The binder covered a patch of strands, loops and short helical segments on a GFA family protein from Paraburkholderia, a surface that mixed aromatic and aliphatic side chains with polar groups and exposed backbone.

Target sequence: MKFEALIDFSTGTGKCNCSYCGKLRLWLVQVQPQAFVLLWGEGDLTHYEGNNPLAHHPFCKHCGVHVFDRVDMPNATGYPYVNVNIMCIDDFDLNEALDAPISYANGLANDWGNPPRETRHL

The binder was a nanobody, and it began as: EVQLVESGGGLVQPGGSLRLSCAASGVTSRILQTGWFRQAPGKGREFVATHWRVGGTDRTNYADSVKGRFTISRDNAGNSVYLQMNSLRAEDTAVYYCLFQILEGNNFWLISDYWGQGTQVTVSS

Co-folded model of the target and the binder:
Amino acid sequence: MKFEALIDFSTGTGKCNCSYCGKLRLWLVQVQPQAFVLLWGEGDLTHYEGNNPLAHHPFCKHCGVHVFDRVDMPNATGYPYVNVNIMCIDDFDLNEALDAPISYANGLANDWGNPPRETRHL
Amino acid sequence: EVQLVESGGGLVQPGGSLRLSCAASGVTSRILQTGWFRQAPGKGREFVATHWRVGGTDRTNYADSVKGRFTISRDNAGNSVYLQMNSLRAEDTAVYYCLFQILEGNNFWLISDYWGQGTQVTVSS
């Protein structure tokens, strides 16, 4: 599977303690859908259906890696967005990613505006 | 508070042109993208055009039905977005809404869509 994306770490990155993100230890950067292109390997994807019907979690059926997700906005007229797992990006600048701010979310408490009490394990 | 003011709609003959404007005020957080959507009577709201920046480079995307006729642009100094509509057709008749997608408090997890009130475009002979 191979993708291309236009990445801008200055918009920030995200981590969450919800059961899905916390188990995978995801570190995400947001990409506009038009800036994300799946070049090949769509047939290698399978999907996890979580509790949120707006979040679509494809992962590689061969290695089990979560590469990206696609989130529909809550409103049917909302504009969707793509989150990319930073560690799945080939040739990214690690220092640029590390210098970007991290927004932590307390997804276990359904509190997306605030960090959880503890973030060191995320 | 974020407020969007749309203008530039009106009645125009087929083949004519209009320029829509959308001015945003109260924006204190990062704008992820801007765009235009439209809604014809009895139909759902449909995508027209978007604009965003990546690494200082402007990017745009258009619905197939408007490619080559419509141009989206943005004035960074005024937080305004524009839609230049050329070669208008009857099928372009709709209420046009601007969209600002904002990263609230620069928080990755808090994305809000703000919509204008709409401006009517009528293409009729």
């Amino acid at each position: 599977m191979k993708f291309e994306a236009l990445i801008d770490f200055s918009t920030g990155t995200g981590k969450c303690n919800c059961s899905y993100c916390g188990k995978l230890r995801l570190w995400l950067v947001q990409v506009q859908p038009q800036a994300f292109v799946l070049l090949w390997g769509e047939g290698d994807l399978t999907h996890y259906e979580g509790n949120n019907p707006l979040a679509h979690h494809p992962f590689c059926k061969h290695c089990g890696v979560h590469v990206f997700d696609r989130v529909d906005m809550p409103n049917a007229t909302g504009y969707p967005y793509v989150n990319v797992n930073i560690m799945c990006i080939d040739d990214f600048d690690l220092n640029e990613a590390l210098d970007a701010p991290i927004s932590y979310a307390n997804g276990l408490a359904n509190d997306w505006g605030n960090p959880p009490r503890e973030t060191r394990h995320l | 508070e974020v407020q969007l003011v749309e203008s530039g709609g009106g009645l125009v003959q087929p083949g004519g042109s209009l320029r829509l404007s959308c001015a945003a005020s109260g924006v204190t957080s990062r704008i992820l993208q801007t765009g235009w959507f439209r809604q014809a009577p009895g139909k759902g709201r449909e995508f027209v055009a978007t604009h965003w920046r990546v690494g200082g480079t402007d990017r745009t995307n258009y619905a197939d039905s408007v490619k080559g006729r419509f141009t989206i642009s943005r004035d960074n100094a005024g937080n305004s977005v524009y839609l230049q509509m050329n070669s208008l057709r009857a099928e372009d008749t709709a209420v046009y809404y601007c969209l600002f997608q904002i990263l609230e408090g620069n928080n990755f997890w808090l994305i809000s869509d703000y919509w204008g009130q709409g401006t009517q475009v009528t293409v009729s002979s």

None of these designs was made or assayed, so all structures and effects on binding are predictions. Residues are numbered sequentially along each chain, not by an antibody scheme. Each round mutated the baseline, the best design up to that point.

Round 1 combined R30G in CDR1 with V54I in CDR2. R30 had hydrogen-bonded to target S10 and rested against T11, while V54 touched target L6. Predicted affinity fell. The variant could not be placed reliably on the target, so contacts did not show which mutation was responsible.

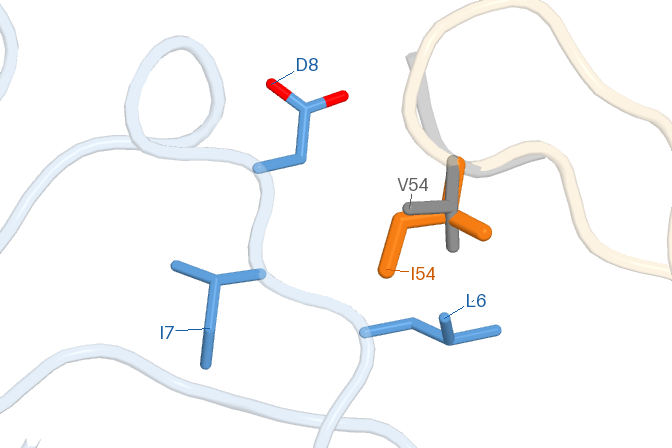
V54I is overlaid on the earlier pose near target L6, I7 and D8, with the old side chain gray, the new one orange and target residues blue. Each close-up shows one of several predicted models, with close polar atoms joined by dashes; the discussion ignores those that don't recur across predictions.

Round 2 introduced W52N, V54N, N107I and W109V. In CDR2, W52 had lain against target Q32 and Q34, and V54 against L6. In CDR3, N107 only grazed the target, whereas W109 contacted target G14, K15, C16, S103, A105 and W112 and hydrogen-bonded to the backbone of K15 and S103. This variant was expected to be a far weaker binder. No dependable pose emerged. Shrinking both tryptophans plausibly removed much buried surface, though no mutation was isolated.

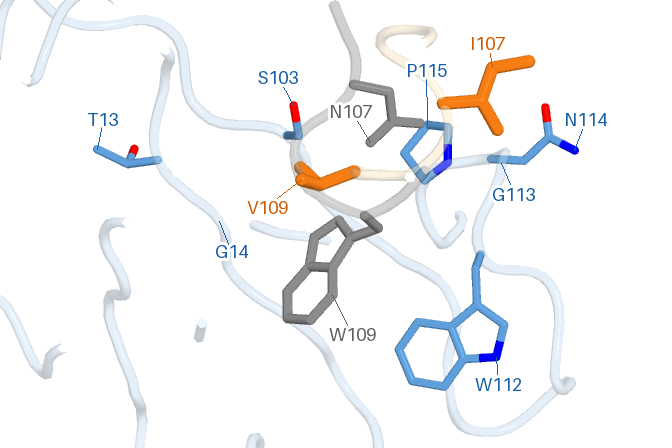
W109V and N107I are overlaid on the earlier pose near target G14, S103, W112 and G113.

Round 3 paired V54T with I111F, changing the binder residues that met target L6 and Y81, respectively. The pair was predicted to impair binding, and its placement was uncertain. Threonine may have suited the leucine less well, or phenylalanine may have crowded the tyrosine.

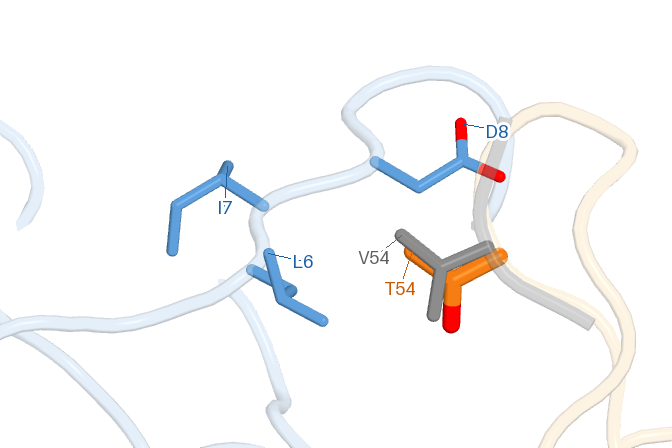
V54T is shown beside target L6, I7 and D8.

Round 4 tested D113N alone, at a CDR3 aspartate that had hydrogen-bonded to the backbone of target Y79. Predicted affinity was about unchanged, and the starting design remained the baseline. The asparagine merely brushed target M73 and G78, suggesting that neither the charge nor that bond contributed much.

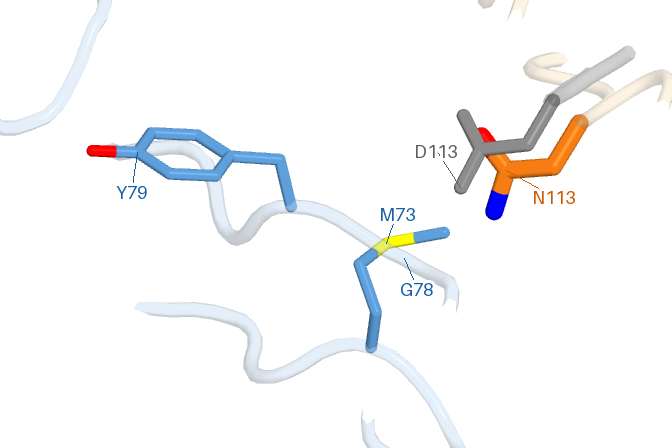
D113N is shown with target M73, G78 and Y79.

Round 5 joined V54Y to D113N, again altering the contacts with target L6 and the Y79 backbone. The combination was predicted to improve binding and became the baseline. Y54 spread across target L6, I7 and D8 and hydrogen-bonded to the I7 backbone. N113 leaned on target M73, and binder G55 lost its backbone bond to D8. Since D113N alone had been neutral, tyrosine probably supplied the gain, through a broad ring and a hydroxyl that valine lacked.

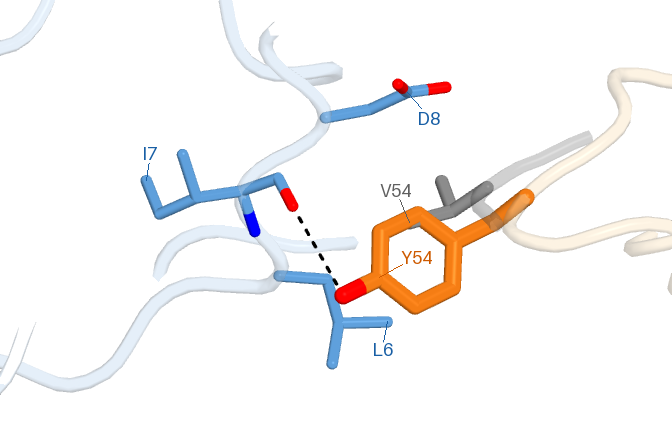
V54Y is shown beside target L6, I7 and D8.

Round 6 made R30T and L110G. In the new baseline, R30 formed a salt bridge with target D8 while still contacting S10 and T11, and L110 in CDR3 lay against target W112 and G113. Predicted affinity fell sharply, with no trustworthy pose to inspect. Glycine would have removed the nonpolar contact and loosened the loop, but its effect could not be separated from that of R30T.

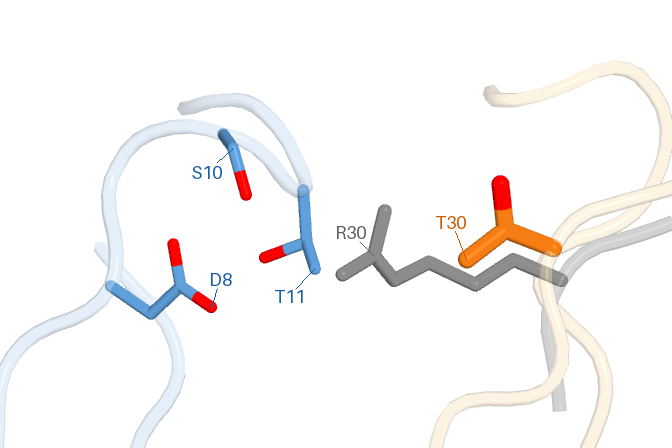
R30T is shown with target D8, S10 and T11.

Round 7 changed the same contacting residues through R30Q and L110I. This design scored far below the baseline in predicted binding, and its contacts were unresolved. Glutamine lacked arginine's charge, and isoleucine branched closer to the backbone than leucine, so either charge or shape could have mattered.

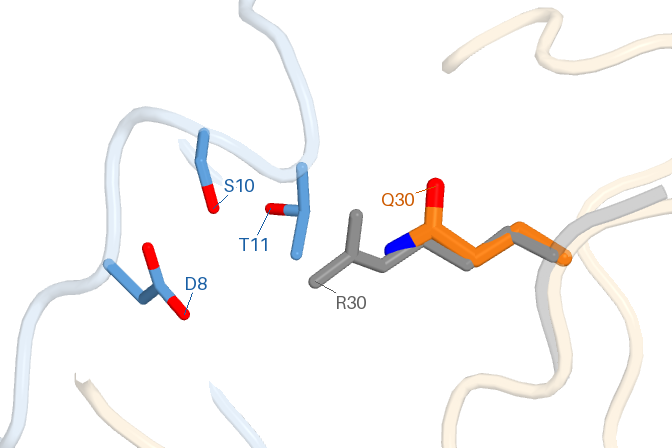
R30Q is shown with target D8, S10 and T11.

Round 8 made W52N by itself, replacing the ring that lay against target Q32 and Q34. The mutation was predicted to diminish binding greatly. Although no reliable complex emerged, this loss belonged to a single position. Asparagine could in principle have hydrogen-bonded to glutamine, but these glutamines apparently favored a broad, flat surface to lie against.

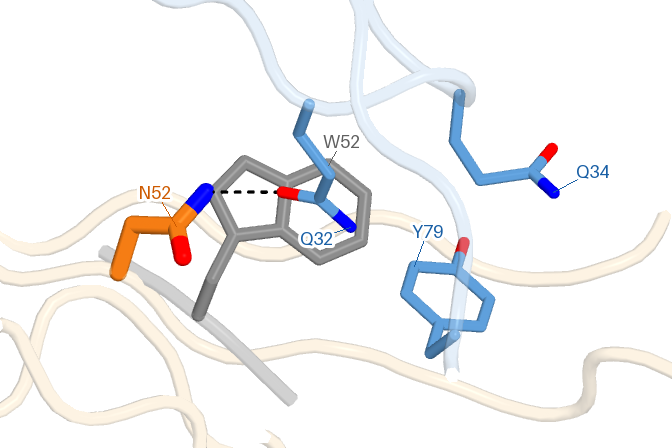
W52N is shown near target Q32, Q34 and Y79.

Round 9 combined F108L with L110I. F108 had nestled among target T13, G14, L28, V29, Q30 and N83, its backbone bonded to S103, while L110 met target W112 and G113. The result was expected to be a much weaker binder, and it had no well-defined pose. Both replacements were hydrophobic, which suggested that this stretch of CDR3 needed the proper shape as well as nonpolar character.

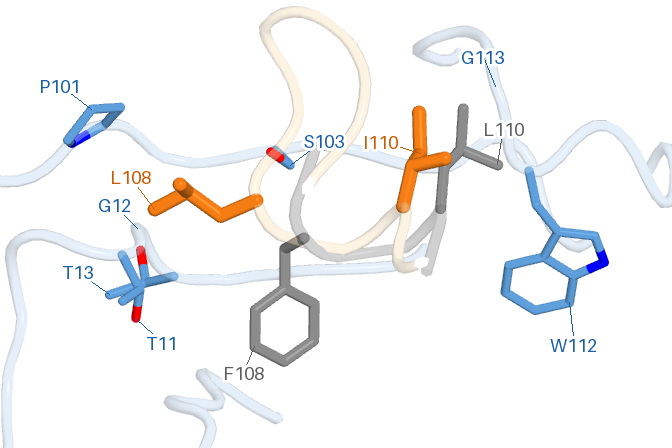
F108L and L110I are overlaid on the earlier pose near target T13, S103, W112 and G113.

Round 10 put F108K and L110T into those same sites. Predicted affinity dropped steeply. The binding geometry was again uncertain, but burying a charge or a hydroxyl in place of a nonpolar side chain would probably have carried a desolvation cost.

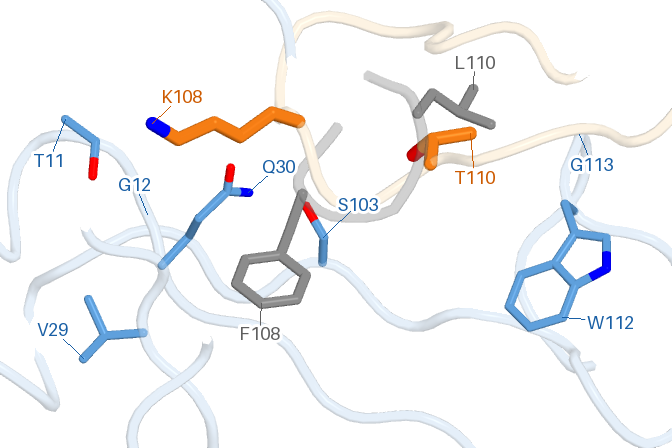
F108K and L110T are shown near target V29, Q30, S103 and W112.

Round 11 introduced W52F and W109F along with the reversions Y54V and N113D. W52 had covered target Q32 and Q34, and W109 the site around K15 and S103; Y54 had spanned target L6 to D8, and N113 touched M73. Together the mutations were predicted to impair binding, and new contacts could not be assigned. The smaller rings may have covered less surface, although losing Y54 could also have explained the decline.

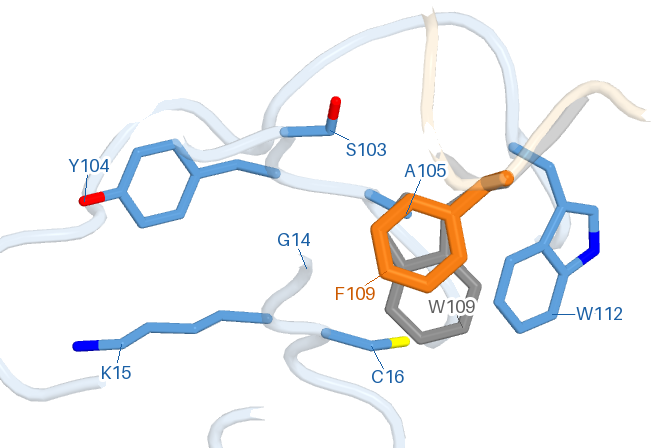
W109F is shown among target K15, C16, S103, A105 and W112.

Round 12 brought R30I, T34A, G55K and L99V. R30 had engaged target D8, S10 and T11, and L99 touched target M73, while binder T34 and G55 had no persistent contacts. Predicted affinity rose, and all four mutations entered the baseline. I30 retained only the T11 contact. K55 lay against target D8, bonded to it through its own backbone and formed a salt bridge with target E96. V99 met target Y79, which A34 grazed. Elsewhere, binder G35 and Q101 gained contacts with Y79, and W52 reached target A35. The new charge pair and closer fit around Y79 may have helped, but no mutation could be credited individually. Arginine at binder position 30 was evidently dispensable in this combination.

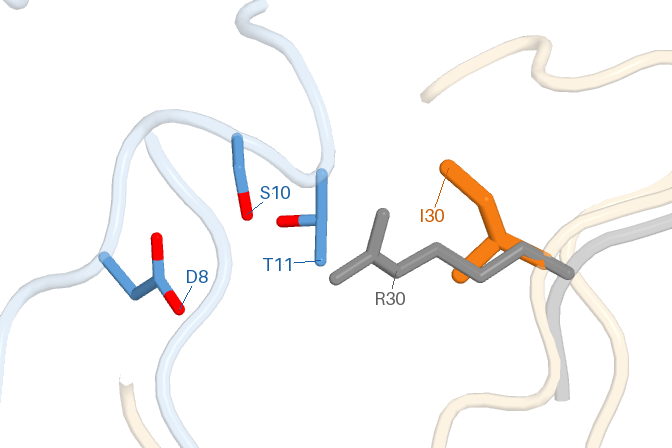
R30I is shown with target D8, S10 and T11.

Round 13 tested L110M at the contact with target W112 and G113. It was predicted to boost binding and was carried forward. Methionine kept the same partners, and binder N107 lost a hydrogen bond to the W112 backbone, so the contacts did not explain the gain. Perhaps the flexible, unbranched side chain fitted the tryptophan more closely.

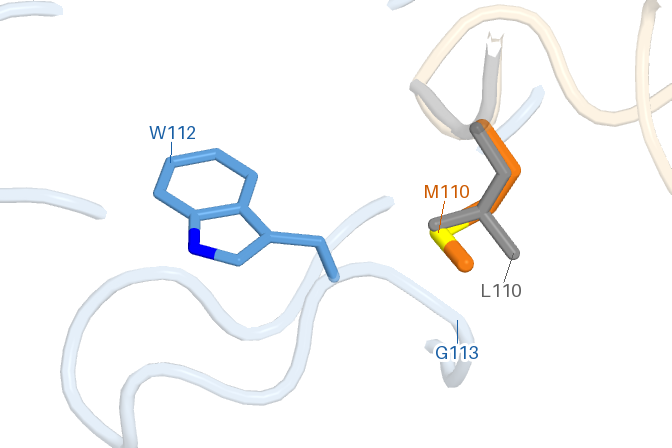
L110M is shown against target W112 and G113.

Round 14 applied Y54V and M110L, replacing the side chains that covered target L6 to D8 and target W112 and G113. The variant was expected to be a weaker binder. V54 reached only L6, while L110 kept methionine's partners. Binder W36, A49 and N107 gained hydrogen bonds, and W52, N61 and V99 lost interactions. The decline agreed with the earlier preferences for tyrosine and methionine, without revealing the share of each.

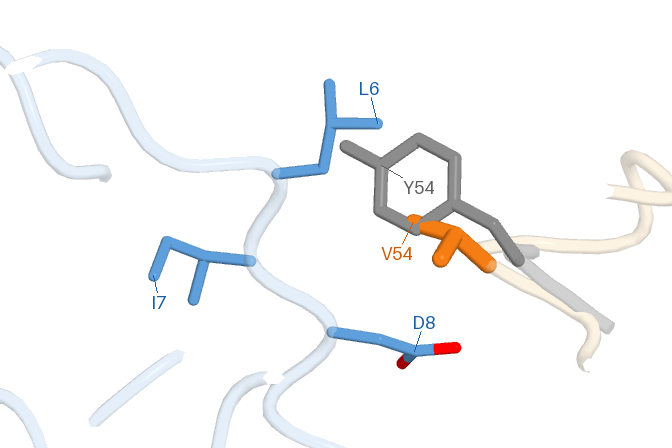
Y54V is shown beside target L6, I7 and D8.

Round 15 made V99P, where valine had touched target Y79 and bonded to it through the binder backbone. Predicted affinity held roughly level, and the baseline kept valine. Proline preserved both interactions, although binder F47 lost contact with Y79. Either compact, nonpolar residue seemed to fit.

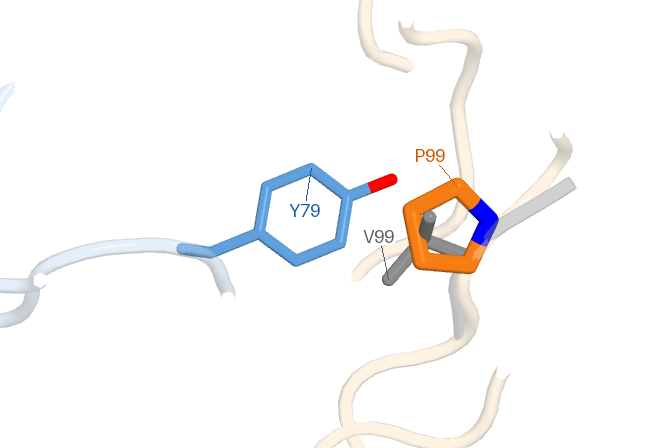
V99P is shown next to target Y79.

The best design came from round 13 and carried R30I, T34A, V54Y, G55K, L99V, L110M and D113N. It had a confidently modelled interface and was expected to be a far stronger binder than the starting nanobody.

Its sequence was: EVQLVESGGGLVQPGGSLRLSCAASGVTSIILQAGWFRQAPGKGREFVATHWRYKGTDRTNYADSVKGRFTISRDNAGNSVYLQMNSLRAEDTAVYYCVFQILEGNNFWMISNYWGQGTQVTVSS

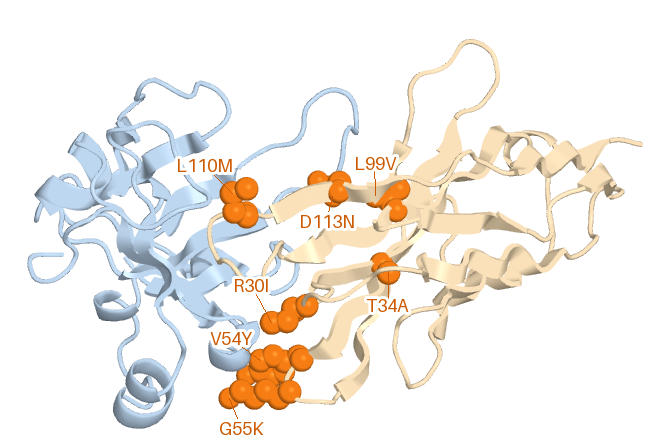
The whole complex is shown with the target pale blue, the binder pale orange and side chains that differ from the start as orange spheres.

Overall, the predictions favored large aromatic side chains in CDR2: W52 against target Q32 and Q34, and Y54 along target L6 to D8. In CDR3 they favored keeping F108 and W109 against the target's strands, though these were only ever mutated alongside other positions, and placing a flexible, nonpolar M110 against target W112. Binder Q33, F37, F47, T50, V99 and Q101 surrounded target Y79, and K55 paired with target E96 as part of a favorable set of mutations. Binder position 113 accepted aspartate or asparagine, and position 99 valine or proline. The clearest change to avoid was a small polar residue in place of W52, followed by combinations that shrank W109, removed the ring of F108, or put glycine or a beta-branched residue at binder position 110.